# A helical minibinder against an ArsR-type domain

An arginine at the start of one target helix meets the binder twice over, forming a salt bridge through its side chain and a hydrogen bond through its backbone. The target is an HTH arsR-type domain-containing protein, and the binder is a 90-residue minibinder with four helices. All structures here are computed, so every effect on binding is a prediction rather than a measurement.

Target sequence: MIPSEWSGTSGIFVALGDEQRQRILLSFEPDERMHITQIVAASTLSRSAVNHHLKVLRDSGVLQSEKVGKEVYFWINKEVMQDALTKVLNYIDTQI

Starting binder: SNADIYIILAMIGEVIFVLSVKAAIEAAGGDEEKAARAIAKIYEDYLAYNRIVEKLFGPEDKPDPEDDKLTDEELNKKWAREIGADDDDQ

Backbone model:
Amino acid sequence: MIPSEWSGTSGIFVALGDEQRQRILLSFEPDERMHITQIVAASTLSRSAVNHHLKVLRDSGVLQSEKVGKEVYFWINKEVMQDALTKVLNYIDTQI
Amino acid sequence: SNADIYIILAMIGEVIFVLSVKAAIEAAGGDEEKAARAIAKIYEDYLAYNRIVEKLFGPEDKPDPEDDKLTDEELNKKWAREIGADDDDQ
Repeated sequence: MIPSEWSGTSGIFVALGDEQRQRILLSFEPDERMHITQIVAASTLSRSAVNHHLKVLRDSGVLQSEKVGKEVYFWINKEVMQDALTKVLNYIDTQI
Repeated sequence: SNADIYIILAMIGEVIFVLSVKAAIEAAGGDEEKAARAIAKIYEDYLAYNRIVEKLFGPEDKPDPEDDKLTDEELNKKWAREIGADDDDQ
């Protein structure tokens, strides 16, 4: 049985556990906000594959997005990844 | 179900990853370069594990081939529509 407070944590690790999604994340410089067309242009994947991976990353919380005027930008959410690691460490400390 | 097995195996992988990193740091005894090399290998193994678990038990989720037909402007508009619906009142 998975604790309810873990539902978002497992999603973070699932999102990070794909080599193609890692390549997308590596295209970001520190604190960079990237327009969706920049992300597509930086990738060797098809447009549909990039868009699929962006959806997985955004739904997990690893990427955040914002509409600025008519344009959509993405950026990495460091805090959610740090929080997920902390929860796993706490689980290990208290349950193992 | 496959969804339940997937989540359980992902959690096991997370626990093993964190324990392995802690052990690698301790074994390095303050040698940062040795720790970094060990951690990199552990992370690669963790990623390989997750790929296998996802392939065997993960949800079948595929790119939408219709997205390949979209221009950059249309793709941006598709995302703007989804985001705008959620944030317009904020």

Each candidate is made from the working design, the best so far, and its mutations carry forward only if it ranks higher. Mutated residues always belong to the binder.

## The target's N-terminal helix and the S48 patch

The first candidate combines E14→R and Y46→F. Binder E14 lies against target S10 and F13, and Y46 also touches F13. Together the mutations make for a worse predicted binder, with no reliable placement on the target. A long, positive side chain may fit poorly beside F13, but the two effects cannot be separated here.

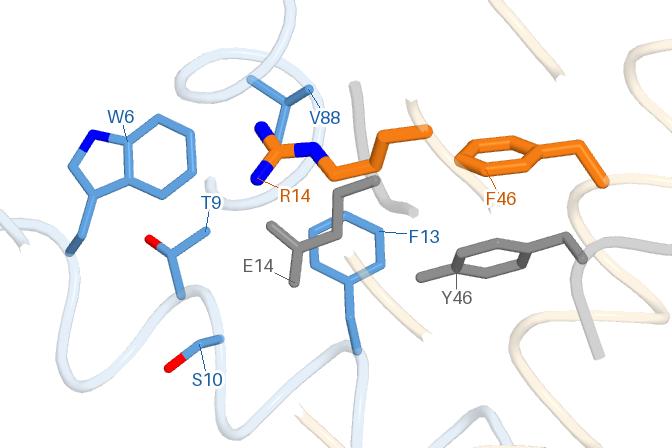
E14→R and Y46→F overlaid on the earlier pose near target S10 and F13, with old side chains gray, new ones orange and target residues blue. Only one of the repeated predictions is pictured each time, with dashes for its possible hydrogen bonds; a bond that most other predictions lack is treated as absent in the text.

Next come I8→F and A10→S in helix 1, where I8 has no steady partner and A10 grazes target V14. Predicted affinity stays about level. F8 reaches target I2 while S10 of the binder still only grazes V14, and contacts elsewhere are both gained and lost, apparently to little net effect.

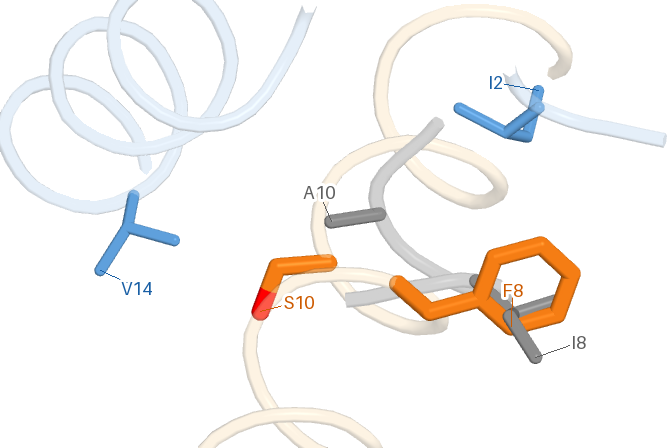
I8→F and A10→S beside target I2 and V14.

D61→F changes a loop residue that brushes target H52, and D68→N changes one that hydrogen-bonds to the target's R47 and S48 backbone and to the S48 side chain. Computed affinity is similar. F61 rests on target A49, H52 and H53, and N68 keeps the hydrogen bonds, suggesting that they do not require a negative charge.

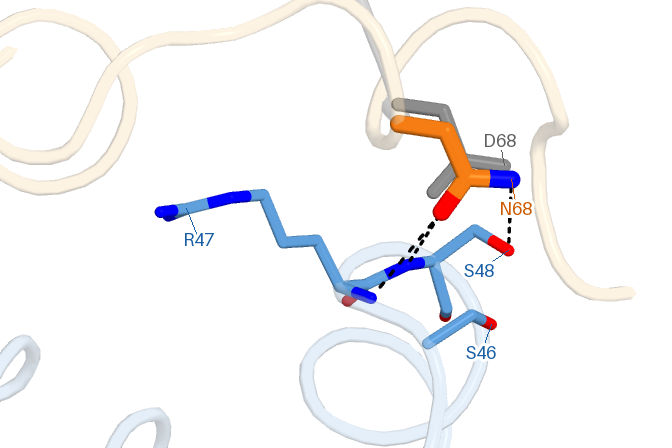
D68→N beside target S46, R47 and S48.

M11→R and K22→L replace residues that lean on target I2 and W6, and on target L89, respectively. The pair makes for a weaker modelled binder with no dependable pose. Putting a charge against the nonpolar I2 and W6 is a plausible cause, though K22→L may contribute.

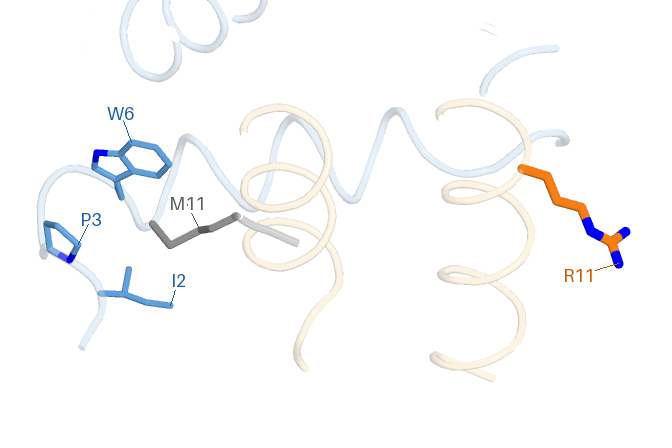
M11→R overlaid on the earlier pose, with target I2, P3 and W6.

D68→W, on its own, replaces the aspartate bonded to target R47 and S48. Predicted affinity diminishes, and the complex can no longer be modelled with confidence. Aspartate and asparagine both offer a compact oxygen acceptor to the exposed backbone at a helix start; tryptophan has none and is probably too bulky.

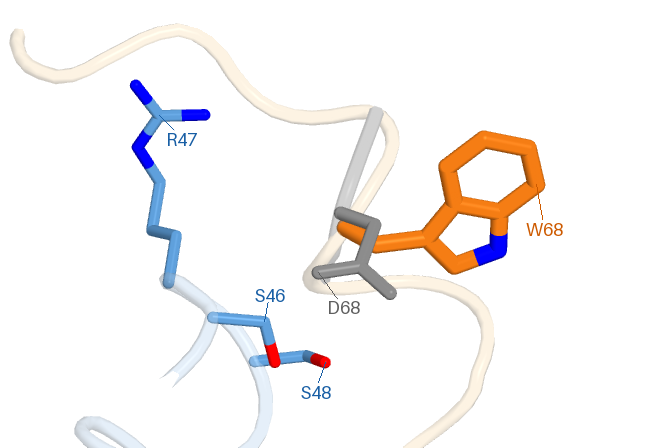
D68→W beside target S46, R47 and S48.

I7→V shortens a residue that grazes target I2, while Y46→F removes the hydroxyl from the ring against target F13. Expected affinity is similar, so the starting binder remains the working design. V7 touches target S7, and F46 only skims F13. That tolerance points to E14→R as the likelier problem in the first candidate.

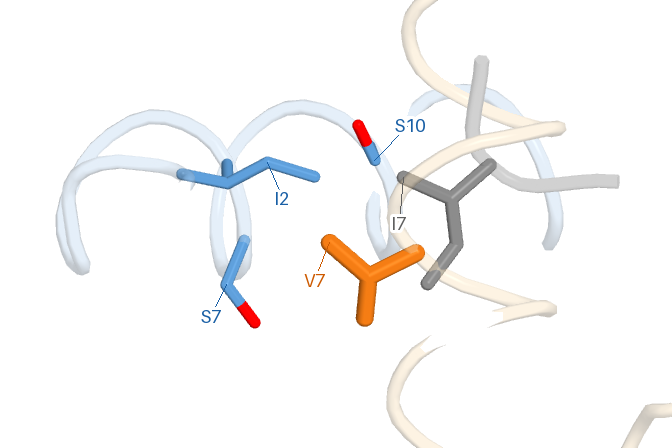
I7→V near target I2, S7 and S10.

E14→T alters the residue on target S10 and F13, and E82→I alters a helix 4 position with no steady contact. They make for a better predicted binder, and both enter the working design. T14 stays on F13, I82 brushes target R58, and binder Y43 gains a hydrogen bond to target Q22. A small, neutral side chain may suit the aromatic F13 better than a charged one, although neither mutation is tested alone.

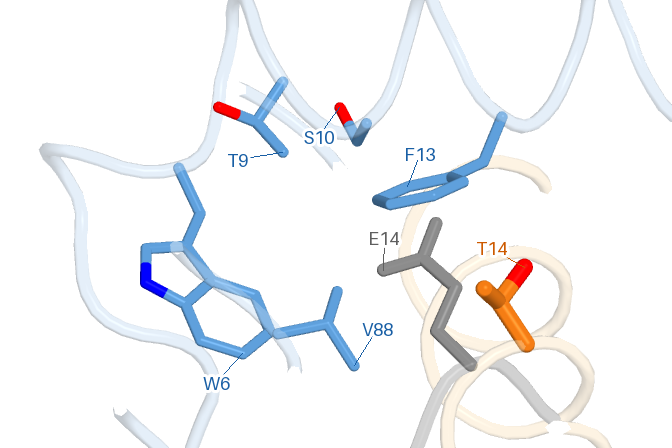
E14→T among target W6, T9, S10, F13 and V88.

I7→G removes a side chain that now just grazes target S10. Predicted affinity improves greatly, and G7 is carried forward. Glycine makes the same marginal contact and no others change, so the contacts do not explain the gain.

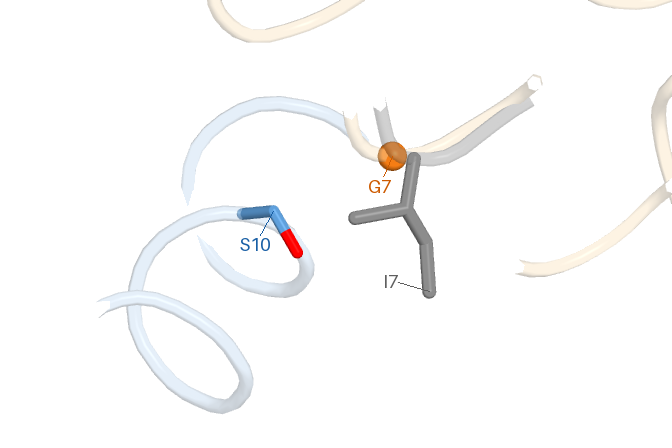
I7→G beside target S10.

## Around target N51 and the neighbouring strands

D67→Y replaces a helix 3 aspartate that touches target S48 and hydrogen-bonds to N51. Computed affinity is about the same, so D67 stays. The tyrosine lies against both residues without the hydrogen bond, perhaps an even trade of polar contact for packing.

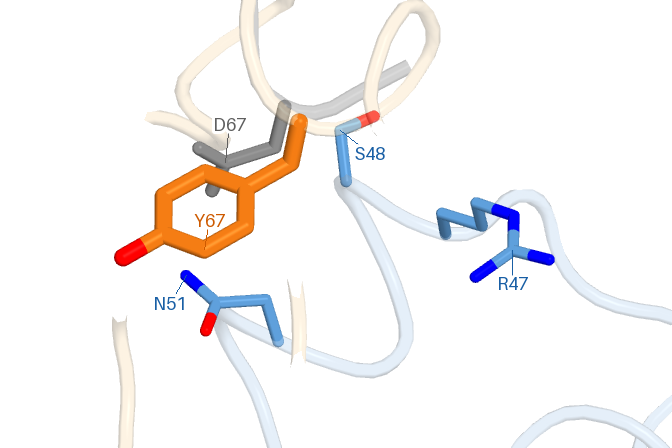
D67→Y with target R47, S48 and N51.

Y6→F changes a ring resting on target V14, and L70→W enlarges a loop residue at the fringe of target R47. The result is a poorer predicted binder. Both new side chains keep those same contacts, while binder A10 and L75 gain packing and V18 loses target I92. These shifts give no clear cause.

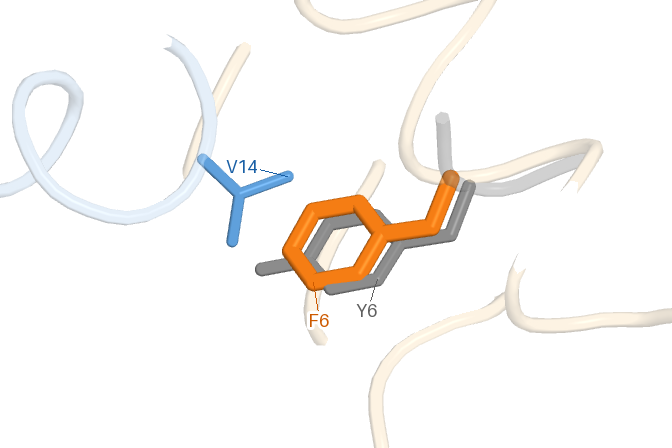
Y6→F beside target V14.

Y43→T replaces the tyrosine that packs against and hydrogen-bonds to target Q22, and L75→D replaces the leucine on target I36. Modelled affinity falls sharply. T43 has no steady partner, and D75 leaves I36 for a salt bridge with target R47 and a hydrogen bond to N51. The new polar contacts apparently cannot repay what is lost at Q22, I36 or both.

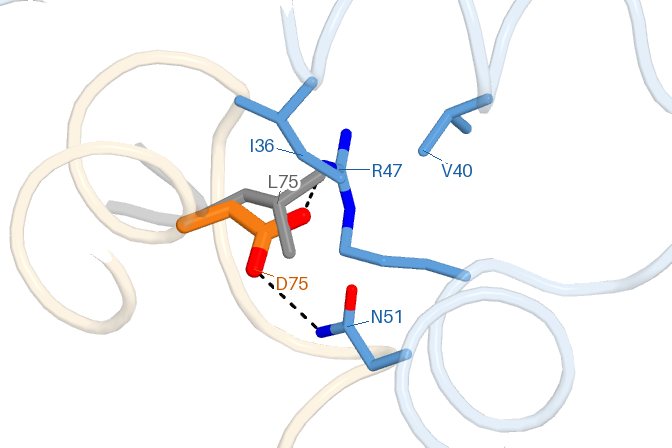
L75→D among target I36, V40, R47 and N51.

D72→Y and W79→L both sit in helix 4. D72 touches target T37 and pairs with R47, while W79 lies among target I36, L54, K55, R58, V72 and F74 and hydrogen-bonds to N51. Predicted affinity is far lower. Y72 packs against T37, V40 and R47 without the salt bridge, and L79 reaches only I36. An underfilled pocket is the likely cost, possibly compounded by the lost charge pair.

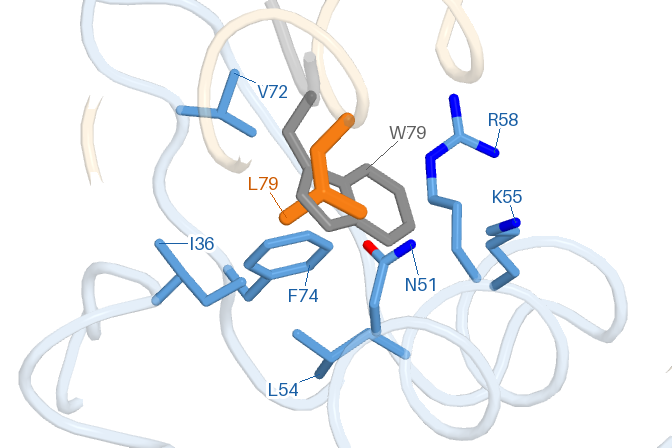
W79→L among target I36, N51, L54, K55, R58, V72 and F74.

K62→P puts proline at a loop position that only brushes target H52. It makes for an essentially unchanged binder in the prediction and is not kept. P62 remains just as peripheral, which may be why the swap matters little.

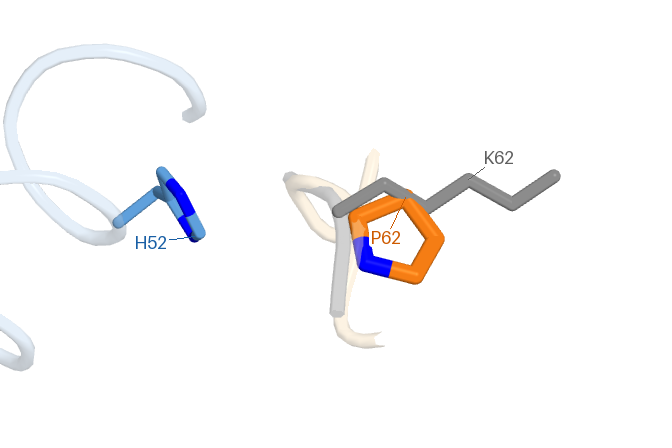
K62→P beside target H52.

W79→Y puts a smaller aromatic in the pocket around target I36 and F74, and I82→Q changes the residue grazing target R58. Expected affinity drops steeply. Y79 keeps much of the packing and hydrogen-bonds to the target's N51 and K55 backbone, but no longer packs against K55 or R58; Q82 stays marginal. As with leucine, the pocket seems to prefer the broad indole, though both tests include a second mutation.

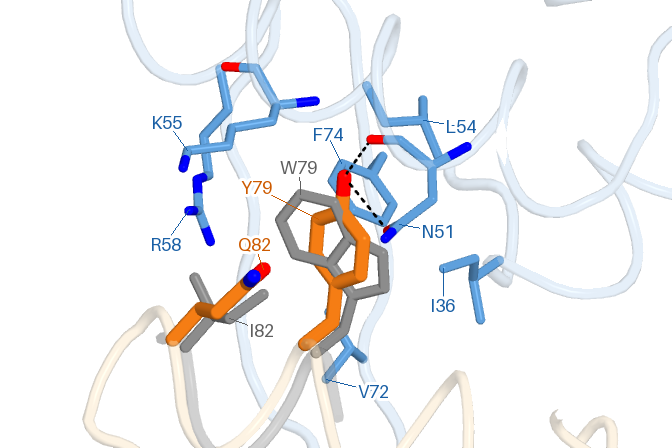
W79→Y and I82→Q with target I36, N51, L54, K55, R58, V72 and F74.

## Target G17, F13 and the C-terminal helix

N50→G removes a helix 2 side chain that touches target G17 and hydrogen-bonds to its backbone, while I82→T changes the residue near target R58. Computed affinity is much lower. G50 hardly reaches G17, and T82 still only skims R58. The lost hydrogen bond and glycine's tendency to loosen a helix could both matter, and a role for position 82 cannot be excluded.

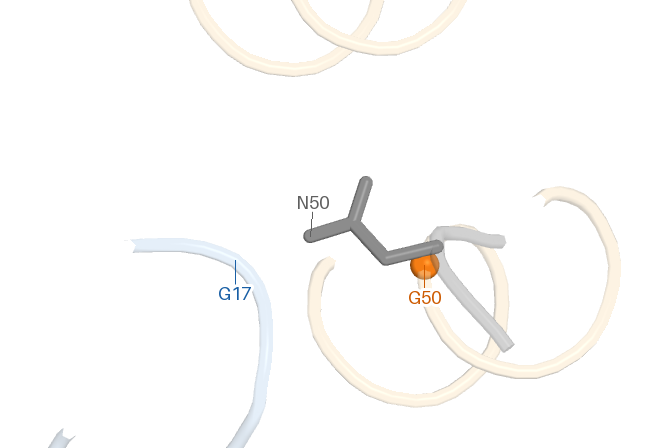
N50→G beside target G17.

T14→K replaces the threonine against target F13 and V88, and D86→S replaces a loop aspartate paired with target R58. They make for a far worse predicted binder, without a trustworthy pose. The result echoes arginine at position 14, suggesting that long cations suit this nonpolar spot poorly, though serine also cannot keep the salt bridge.

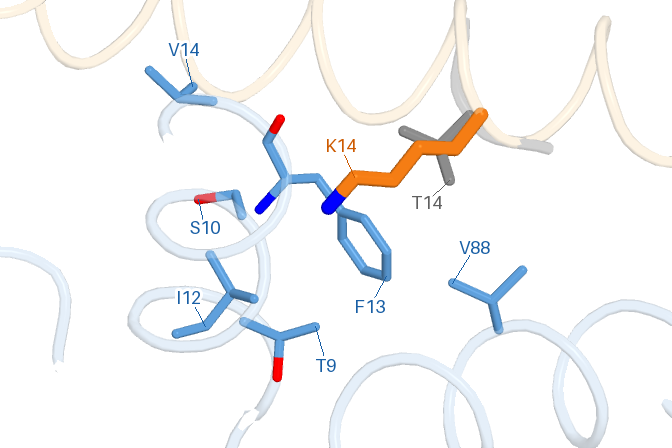
T14→K overlaid on the earlier pose, near target S10, F13, V14 and V88.

V18→W enlarges a residue on target I92, and P63→Y replaces the proline against target S48, A49 and H52. Predicted affinity is greatly diminished. Yet W18 reaches target L85, L89 and I92, and Y63 keeps the proline's partners while adding a hydrogen bond to H53. The contacts do not explain the loss; crowding or a less rigid loop might.

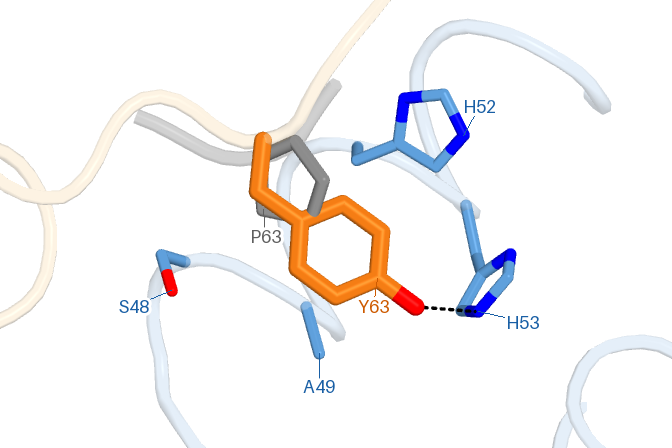
P63→Y with target S48, A49, H52 and H53.

L19→M changes a helix 1 residue on target I92, and Y46→W enlarges a ring that now just grazes target G17. Modelled affinity is higher, and both join the working design. M19 spans target I92 and I96, and W46 settles on G17, where binder N50 gives up packing but keeps its hydrogen bond. Methionine's reach and a broad ring over the exposed backbone at a glycine could each help.

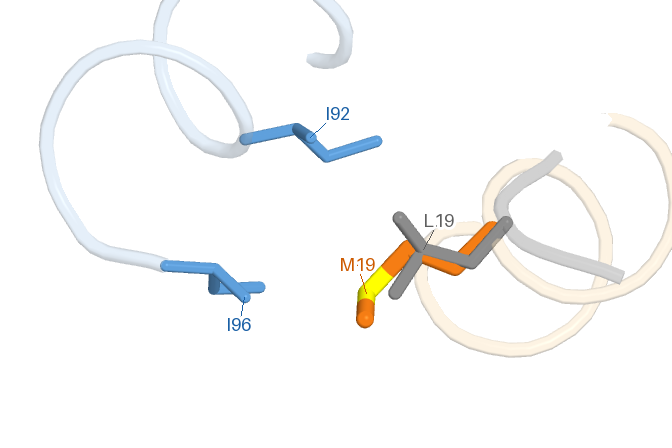
L19→M beside target I92 and I96.

## The whole interface

The best design overall carries I7→G, E14→T, L19→M, Y46→W and E82→I. It is predicted to bind far better than the start, with a confidently modelled interface.

Final binder: SNADIYGILAMIGTVIFVMSVKAAIEAAGGDEEKAARAIAKIYEDWLAYNRIVEKLFGPEDKPDPEDDKLTDEELNKKWARIIGADDDDQ

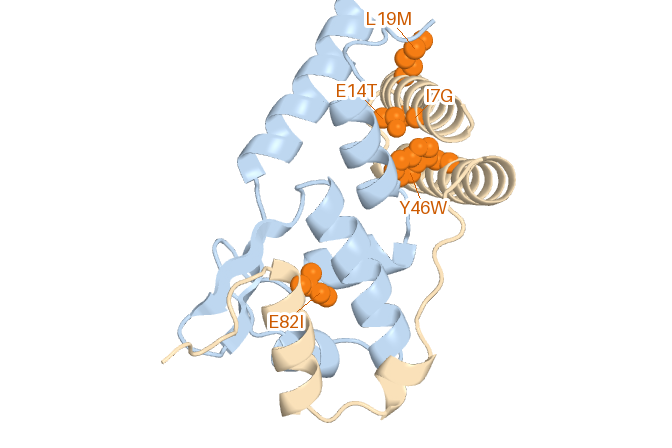
The final complex, with the target pale blue, the binder pale orange and side chains that differ from the start as orange spheres.

Along the target's terminal helices, the predictions favor uncharged binder side chains: methionine at 11 near target W6, a small threonine at 14 against F13, and valine at 18 and methionine at 19 against I92. Glycine at binder position 7 is the only gain traced to a single mutation, and its cause is unclear. On helix 2, they favor Y43 and N50 as hydrogen-bond partners for target Q22 and G17, with a large aromatic at 46.

Across the rest of the site, they favor tryptophan at binder position 79 to fill the pocket between helix and strands, leucine at 75 on target I36, and a compact acceptor at 68 for the backbone of target R47 and S48. They argue against bulk at 68 and, on the evidence of paired mutations, against long positive side chains at 11 or 14, smaller residues at 79, and stripping away the contacts at 43, 50 or 75. Extra contacts alone are a poor guide, since the candidates adding aromatic rings at 8, 18, 61, 63 or 67 bring no predicted gain.